# Fitting a nanobody to the flagellar protein FliS

A phenylalanine stands out on the helical surface of FliS, a flagellar protein from Caulobacteraceae, offering an aromatic ring amid glycines, aliphatic side chains and charged residues. This surface is the target, and the binder is a nanobody. However reasonable they seem, all structures and effects on binding described here are computed, and none has been measured.

Target sequence: MTNTAYGRASMAYRASGLLIHEPASVALALHQKLYAAVTSASLAGEQNRLDEMSSHVQTASSILTAMRMHMNFELAGPDGRQLERFYHRLQRRIVNAAMLRDGSPEWSEITGQIRGVMLGLSKATSRQH

Starting nanobody: QVQLQESGGGLVQAGGSLRLSCTASGRTSNVNNMGWFRQAPGKEREFVATVNWPVGITDYADSVKGRFTISRDNAKNTVYLQMNSLKPEDTAVYYCAATRIFRSIDLSDFPYWGQGTQVTVSS

Modelled complex:
């Protein structure tokens, strides 16, 4: 079967025009890469490996920029605007967390929010059977 | 490890209003979406309204759109359901629910539940 699982997050991605007709599994893969980059930045920051942390922040920012560049938020309606705001805020929070002396609380909240999106996308890509 | 406490239910005349509150405690960093489901006598529990915690995205069941408004107060870990223009068909036990999932209206996606609060709308 060629149908993908349906979900509100995957609907916003399809409406965005990002790689026309992108399935929820592609959106999930992008968020998995984002989650890994942010987690690596958090770990490097905790270990005071600031060059490594900065490199992972750049990776995360690049993923978010690509998502924002390719999403057509106008076609997603009001939900698309809020989703754009979410990613824009998330990008700022990642950069700000890297500048904190102790970024651990901020990193934890950021990863929790990305994981929440991943859980929703994972559910949307799963077949119920 | 998330506890939900509802309040605000009661008896009201048709056309009246009620405001429900639900406060989350415990490991609330695990919560990305909260809202309300309801169960009328003899019927299955159904979605009413949810609000996304990070950015405030809302979802409403068609039967309540325009009459109910969900909102959040992040400082108090509390969501509110303002119910206006109540009808006898709105009579139900209203349950607060929470999930780690960023956005969902599916009952099976919500592992955390309150005990429920009775709303009775008389004609």
């Amino acid at each position: 079967m060629t149908n993908t699982a349906y979900g509100r997050a995957s609907m916003a991605y399809r409406a965005s025009g990002l790689l026309i007709h992108e399935p929820a599994s592609v959106a999930l893969a992008l968020h998995q890469k984002l989650y890994a980059a942010v987690t690596s930045a958090s770990l490097a920051g905790e270990q005071n490996r600031l060059d490594e942390m900065s490199s992972h922040v750049q990776t995360a920012s690049s993923i978010l920029t690509a998502m924002r560049m390719h999403m057509n938020f106008e076609l997603a309606g009001p939900d698309g605007r809020q989703l754009e705001r979410f990613y824009h805020r998330l990008q700022r929070r990642i950069v700000n967390a890297a500048m904190l002396r102790d970024g651990s609380p901020e990193w934890s909240e950021i990863t929790g929010q990305i994981r929440g999106v991943m859980l929703g996308l994972s559910k949307a890509t799963s077949r119920q059977h | 490890q998330v506890q939900l406490q509802e309040s605000g239910g009661g008896l009201v005349q048709a056309g009246g209003s009620l405001r429900l509150s639900c406060t989350a405690s415990g490991r609330t960093s695990n919560v990305n979406n909260m809202g309300w489901f309801r169960q009328a006598p003899g019927k299955e529990r159904e979605f009413v309204a949810t609000v996304n915690w990070p950015v405030g995205i809302t979802d409403y069941a068609d039967s309540v759109k325009g009459r109910f408004t969900i909102s959040r107060d992040n400082a108090k870990n509390t969501v509110y359901l303002q119910m206006n223009s109540l009808k006898p068909e709105d009579t139900a036990v209203y349950y607060c629910a929470a999930t780690r999932i960023f956005r969902s209206i599916d009952l099976s996606d919500f592992p955390y539940w309150g005990q429920g609060t009775q709303v009775t709308v008389s004609s």

Numbering runs sequentially along each chain and follows no antibody scheme. Mutations are always in the binder. Each variant is built on and compared with the reference, the best design so far, which is initially the starting nanobody.

## 1. G56T and I57R

What happens when CDR2 takes both G56T and I57R?

Prediction: The variant is expected to be a weaker binder. In the reference, G56 grazes target Q82 and I57 rests against it, whereas the variant has no reliable pose. Losing glycine's flexibility or isoleucine's packing could each be responsible.

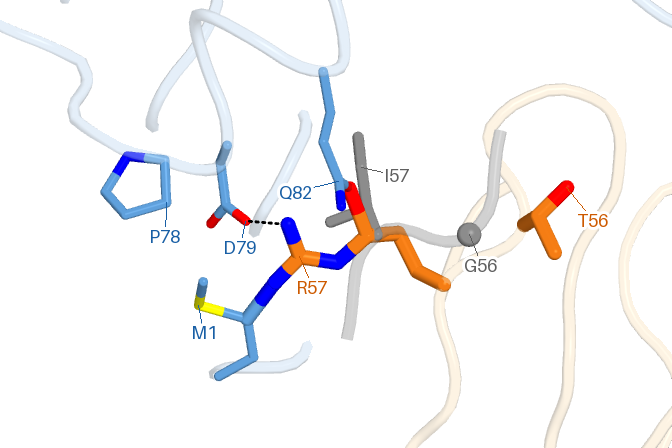
G56T and I57R near target D79 and Q82, with old side chains gray, new ones orange and target residues blue. In every panel, a dashed line is a polar contact in that particular model; the description keeps to bonds found in a majority of the models.

## 2. F102G

How does F102G in CDR3 affect binding?

Prediction: A weaker binder is expected. F102 nestles against target L83, F86, G116 and V117, and its backbone hydrogen-bonds to that of G116. With glycine, the binder cannot be placed confidently, probably because nothing covers this hydrophobic patch.

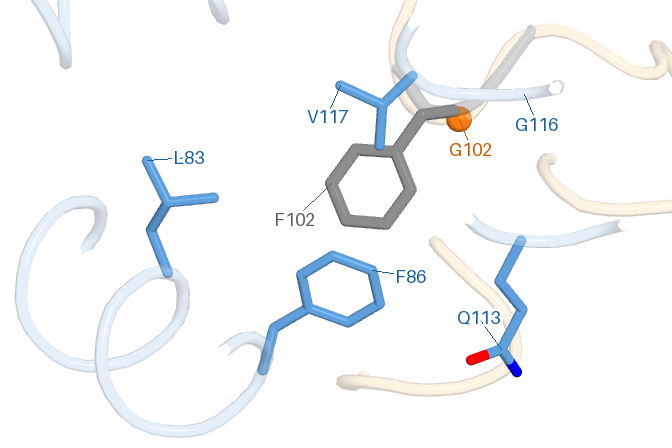
F102G overlaid on the reference pose, with target L83, F86, G116 and V117.

## 3. G56F and D59T

What follows from pairing G56F with D59T?

Prediction: This pair is expected to give a weaker binder. G56 lies at the edge of target Q82, and D59 forms a salt bridge with target R8. No dependable pose remains, which could reflect the added bulk, the lost charge or both.

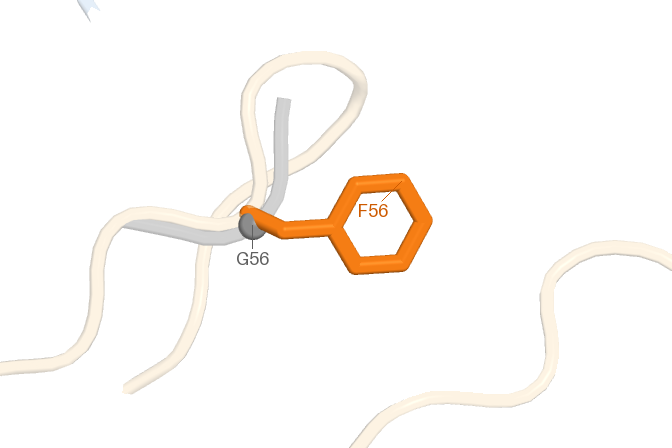
G56F overlaid on the reference pose.

## 4. V55D and I105Y

How do V55D and I105Y fare together?

Prediction: The expected result is a weaker binder. V55 leans on target F86, while I105 has no lasting target contact. The variant's placement is uncertain. Aspartate is a poor partner for a nonpolar ring, but the tyrosine may also contribute.

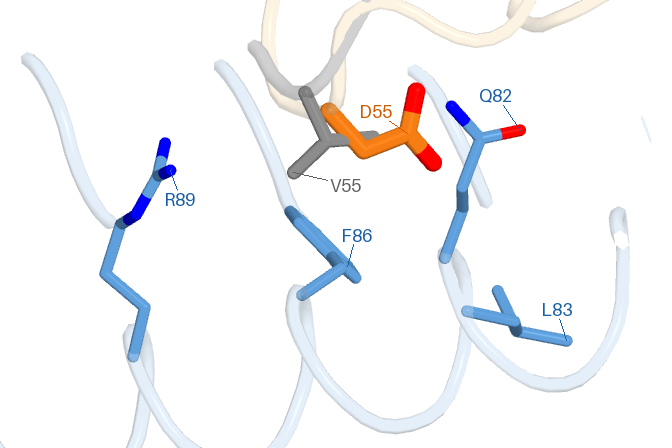
V55D overlaid on the reference pose, with target Q82, L83, F86 and R89.

## 5. N32L

What does N32L do in CDR1?

Prediction: It is expected to make a weaker binder. N32 hydrogen-bonds to the backbone of target G112. Leucine's side chain cannot do so, which may explain why no convincing pose emerges.

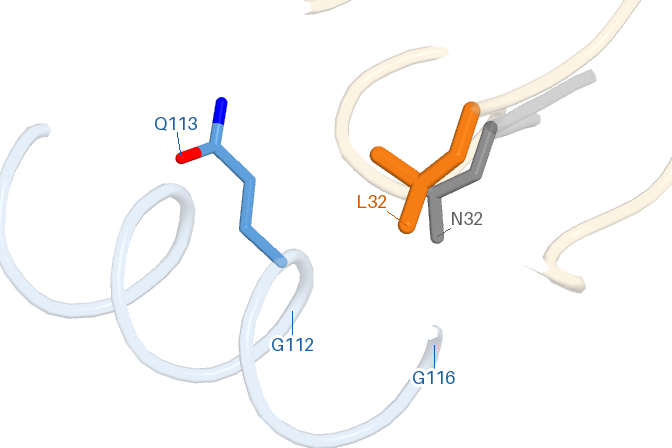
N32L beside target G112, Q113 and G116.

## 6. R100E

What comes of reversing a CDR3 charge with R100E?

Prediction: The variant is expected to be a much stronger binder, and it becomes the reference. R100 holds a positive charge near target R115, whereas E100 forms a salt bridge with it. Turning repulsion into attraction is the likely cause. Binder I57 also gains packing against target L83.

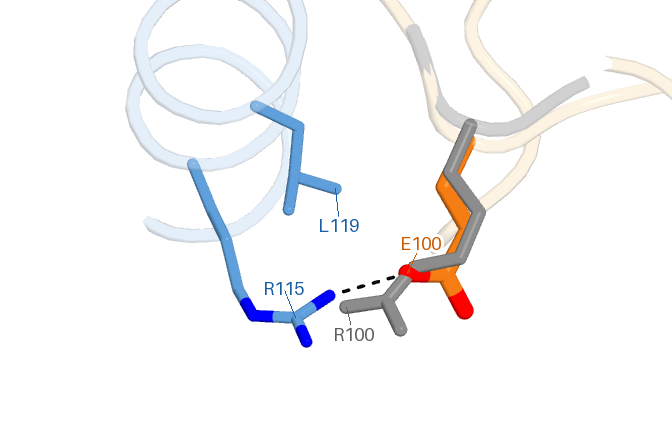
R100E beside target R115 and L119.

## 7. S104Y

How does CDR3 respond to S104Y?

Prediction: A much weaker binder is expected. S104 has no persistent target contact, yet tyrosine leaves the binder without a reliable pose. Lost contacts cannot explain this, though the ring might disturb the loop.

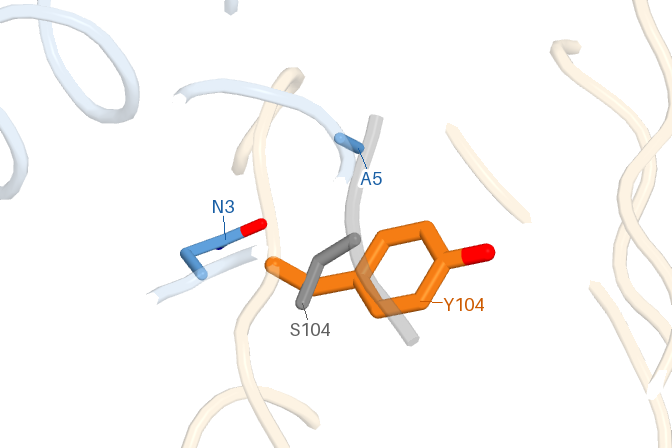
S104Y overlaid on the reference pose, with target N3 and A5.

## 8. I101V

What is the effect of shortening a CDR3 side chain with I101V?

Prediction: Binding is expected to be about the same, and the reference keeps I101. Both residues only brush target G116, L119, G120 and K123, so the extra carbon seems to add little in this pose.

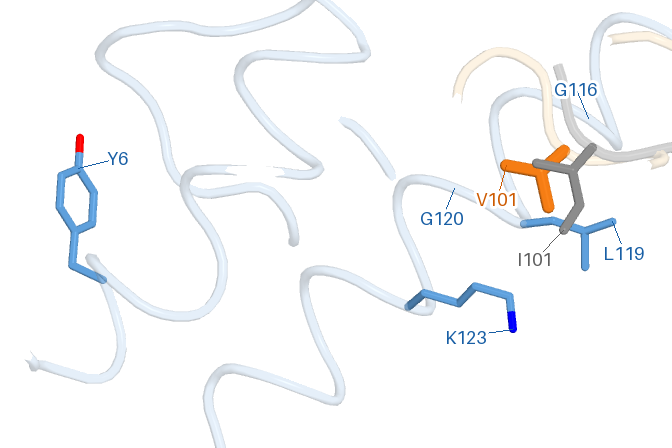
I101V near target G116, L119, G120 and K123.

## 9. W53L and P111R

What do W53L in CDR2 and P111R in CDR3 do together?

Prediction: They are expected to yield a stronger binder, and both are carried forward. Neither position contacts the target steadily before or after, but the pose shifts. An indirect effect on loop shape is possible, and neither mutation can be credited alone.

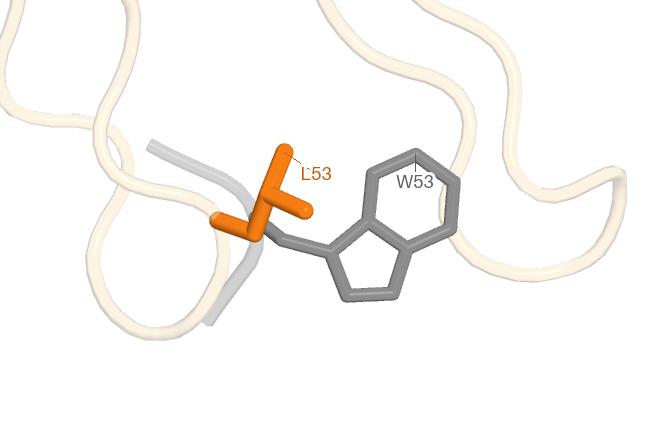
A close-up of W53L.

## 10. I101L

Does moving a side-chain branch with I101L matter?

Prediction: The variant is expected to be a weaker binder. In the current reference, I101 packs against target L119. Leucine merely skims that residue and target G116, G120 and K123. The pose moves, and binder V55 loses its packing with target Q82. Given the earlier tolerance of valine, branching next to the backbone may suit this position.

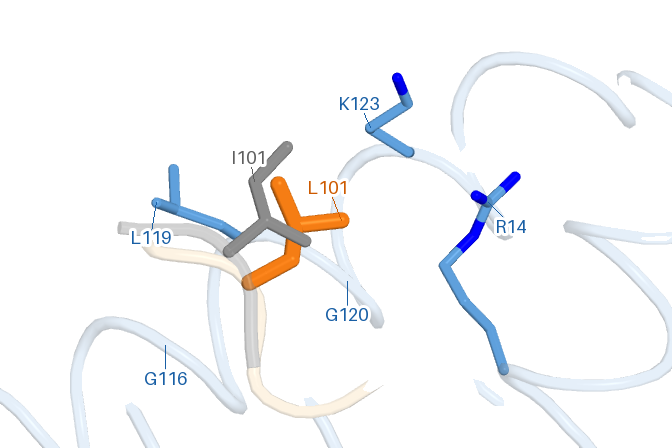
I101L near target G116, L119, G120 and K123.

## 11. I57L and F102L

What happens with leucine at both sites, through I57L and F102L?

Prediction: The expectation is a much weaker binder. I57 lies against target D79, Q82 and L83, while F102 covers target L83, F86, G116 and V117. The variant finds no trustworthy pose. Hydrophobicity alone appears insufficient, though either change in shape could be responsible.

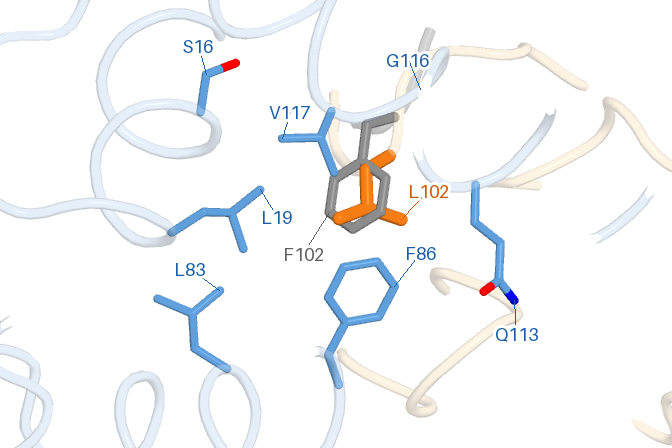
F102L among target L83, F86, G116 and V117.

## 12. P54E

How does P54E in CDR2 compare with the reference?

Prediction: It is expected to be a weaker binder. Like proline, glutamate packs against target F86 and Q113 and makes a backbone hydrogen bond to target R89. It adds salt bridges with target R89 and R93 and a hydrogen bond to Q113, while binder V55 gains a backbone hydrogen bond to target Q82. These gains do not explain the outcome. Proline's rigidity may be worth more than polar contacts that compete with water.

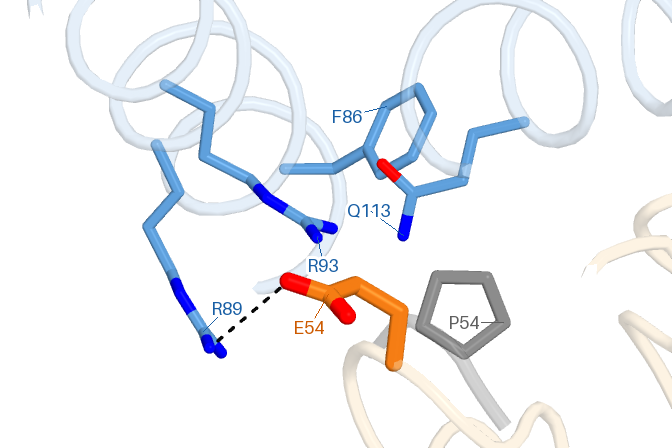
P54E with target F86, R89, R93 and Q113.

## 13. S104Y

What does S104Y do now that W53L and P111R are present?

Prediction: Again, a much weaker binder is expected. S104 still lacks a steady target partner, and the variant cannot be placed reliably. The repeat suggests that tyrosine fits poorly here in either background.

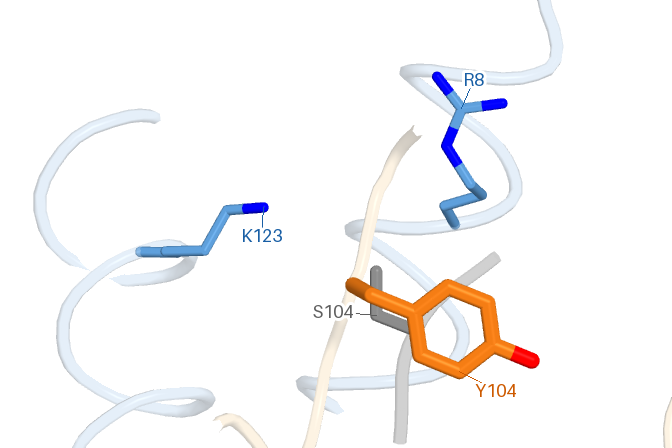
S104Y overlaid on the reference pose, with target R8 and K123.

## 14. V55P and G56N

How does CDR2 respond to V55P with G56N?

Prediction: This variant is expected to be a much weaker binder. V55 rests on target Q82 and F86, but proline makes no lasting contact. Where G56 grazes target Q82, asparagine lightly touches Q82, R85, F86 and R89.

The pose shifts, and binder P54 loses its backbone hydrogen bond to target R89 and its packing against Q113. Binder L53 and T58 gain backbone hydrogen bonds to target Q113 and Q82, respectively, and binder I57 reaches target F86, apparently without compensating. Either mutation could reshape the loop.

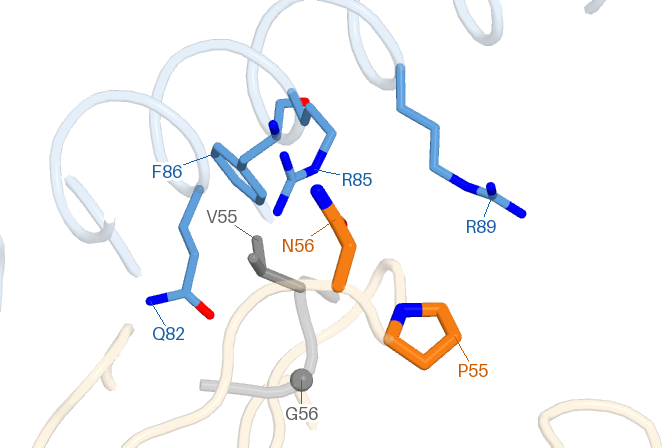
V55P and G56N near target Q82, R85, F86 and R89.

## 15. D106P

What follows from D106P in CDR3?

Prediction: A much weaker binder is the expected result. D106 has only glancing contact with target K123, yet no credible pose survives its replacement. Proline may distort the backbone, and it also removes a negative charge near that lysine.

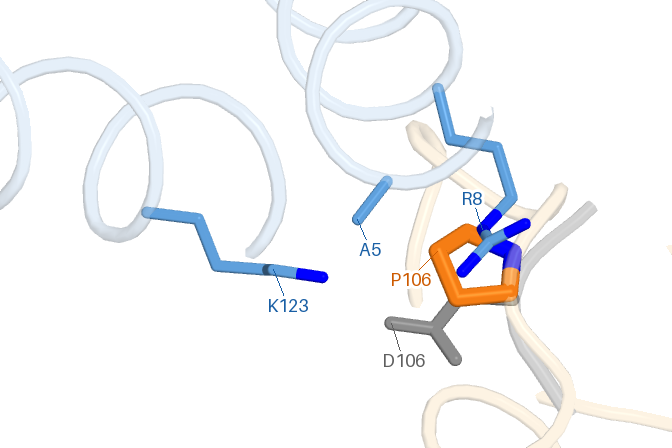
D106P overlaid on the reference pose, with target A5, R8 and K123.

## 16. R103D and D106N

What is the combined effect of R103D and D106N?

Prediction: Together they are expected to make a much weaker binder. R103 forms a salt bridge with target D79, and D106 just reaches target K123. The variant has no dependable pose. Aspartate at 103 could repel target D79, but that effect cannot be separated from neutralizing binder D106.

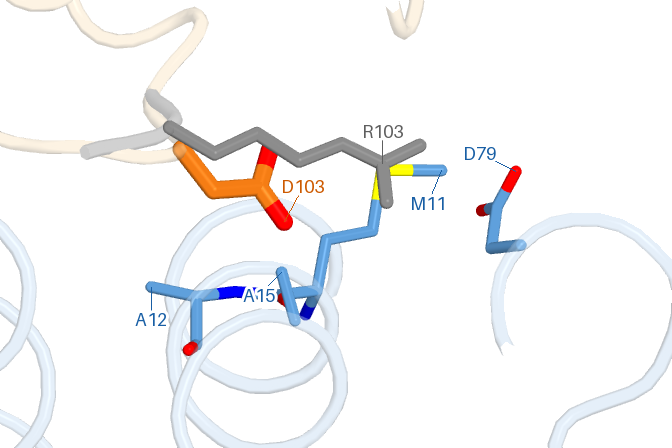
R103D overlaid on the reference pose, with target M11, A12, A15 and D79.

## 17. N33A

How does N33A in CDR1 fare?

Prediction: The variant is expected to be a stronger binder, and it becomes the reference. Neither asparagine nor alanine touches the target consistently, so the contacts leave the gain unexplained.

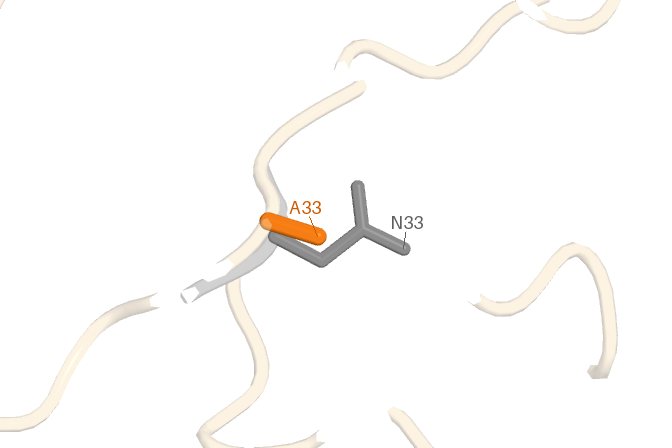
A close-up of N33A.

## The resulting design

The best design overall carries N33A, W53L, R100E and P111R. It is expected to be a much stronger binder than the starting nanobody, and its interface is predicted with moderate confidence.

Final sequence: QVQLQESGGGLVQAGGSLRLSCTASGRTSNVNAMGWFRQAPGKEREFVATVNLPVGITDYADSVKGRFTISRDNAKNTVYLQMNSLKPEDTAVYYCAATEIFRSIDLSDFRYWGQGTQVTVSS

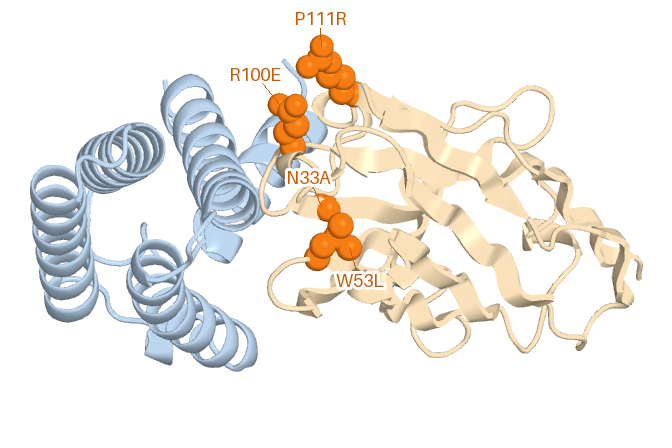
The final complex, with the target pale blue, the binder pale orange and side chains that differ from the start as orange spheres.

## What FliS wants from a binder

The predictions favor a nonpolar core, with an aromatic ring at binder position 102 covering target L83, F86, G116 and V117. Beside it, binder P54 and V55 rest on target F86, and binder I57 meets target D79, Q82 and L83. At binder position 101, near target L119, isoleucine or valine appears preferable to leucine.

Around this core, they favor complementary charges, most clearly glutamate at binder position 100 facing target R115. In the final model, binder R103 pairs with target D79, and binder D106 and D109 pair with target K123. Binder N32 supplies a hydrogen bond to the backbone of target G112. Away from steady contact, A33 and the combination of L53 and R111 are favored in the binder.

The predictions argue against arginine at binder position 100, glycine at 102, leucine at 32, tyrosine at 104 and proline at 106. They also disfavor glutamate at 54, despite its added contacts. Changes at 55 to 57 fare poorly, though each is tested only alongside another mutation, so the cautious choice is to keep that stretch as a glycine between branched, nonpolar side chains.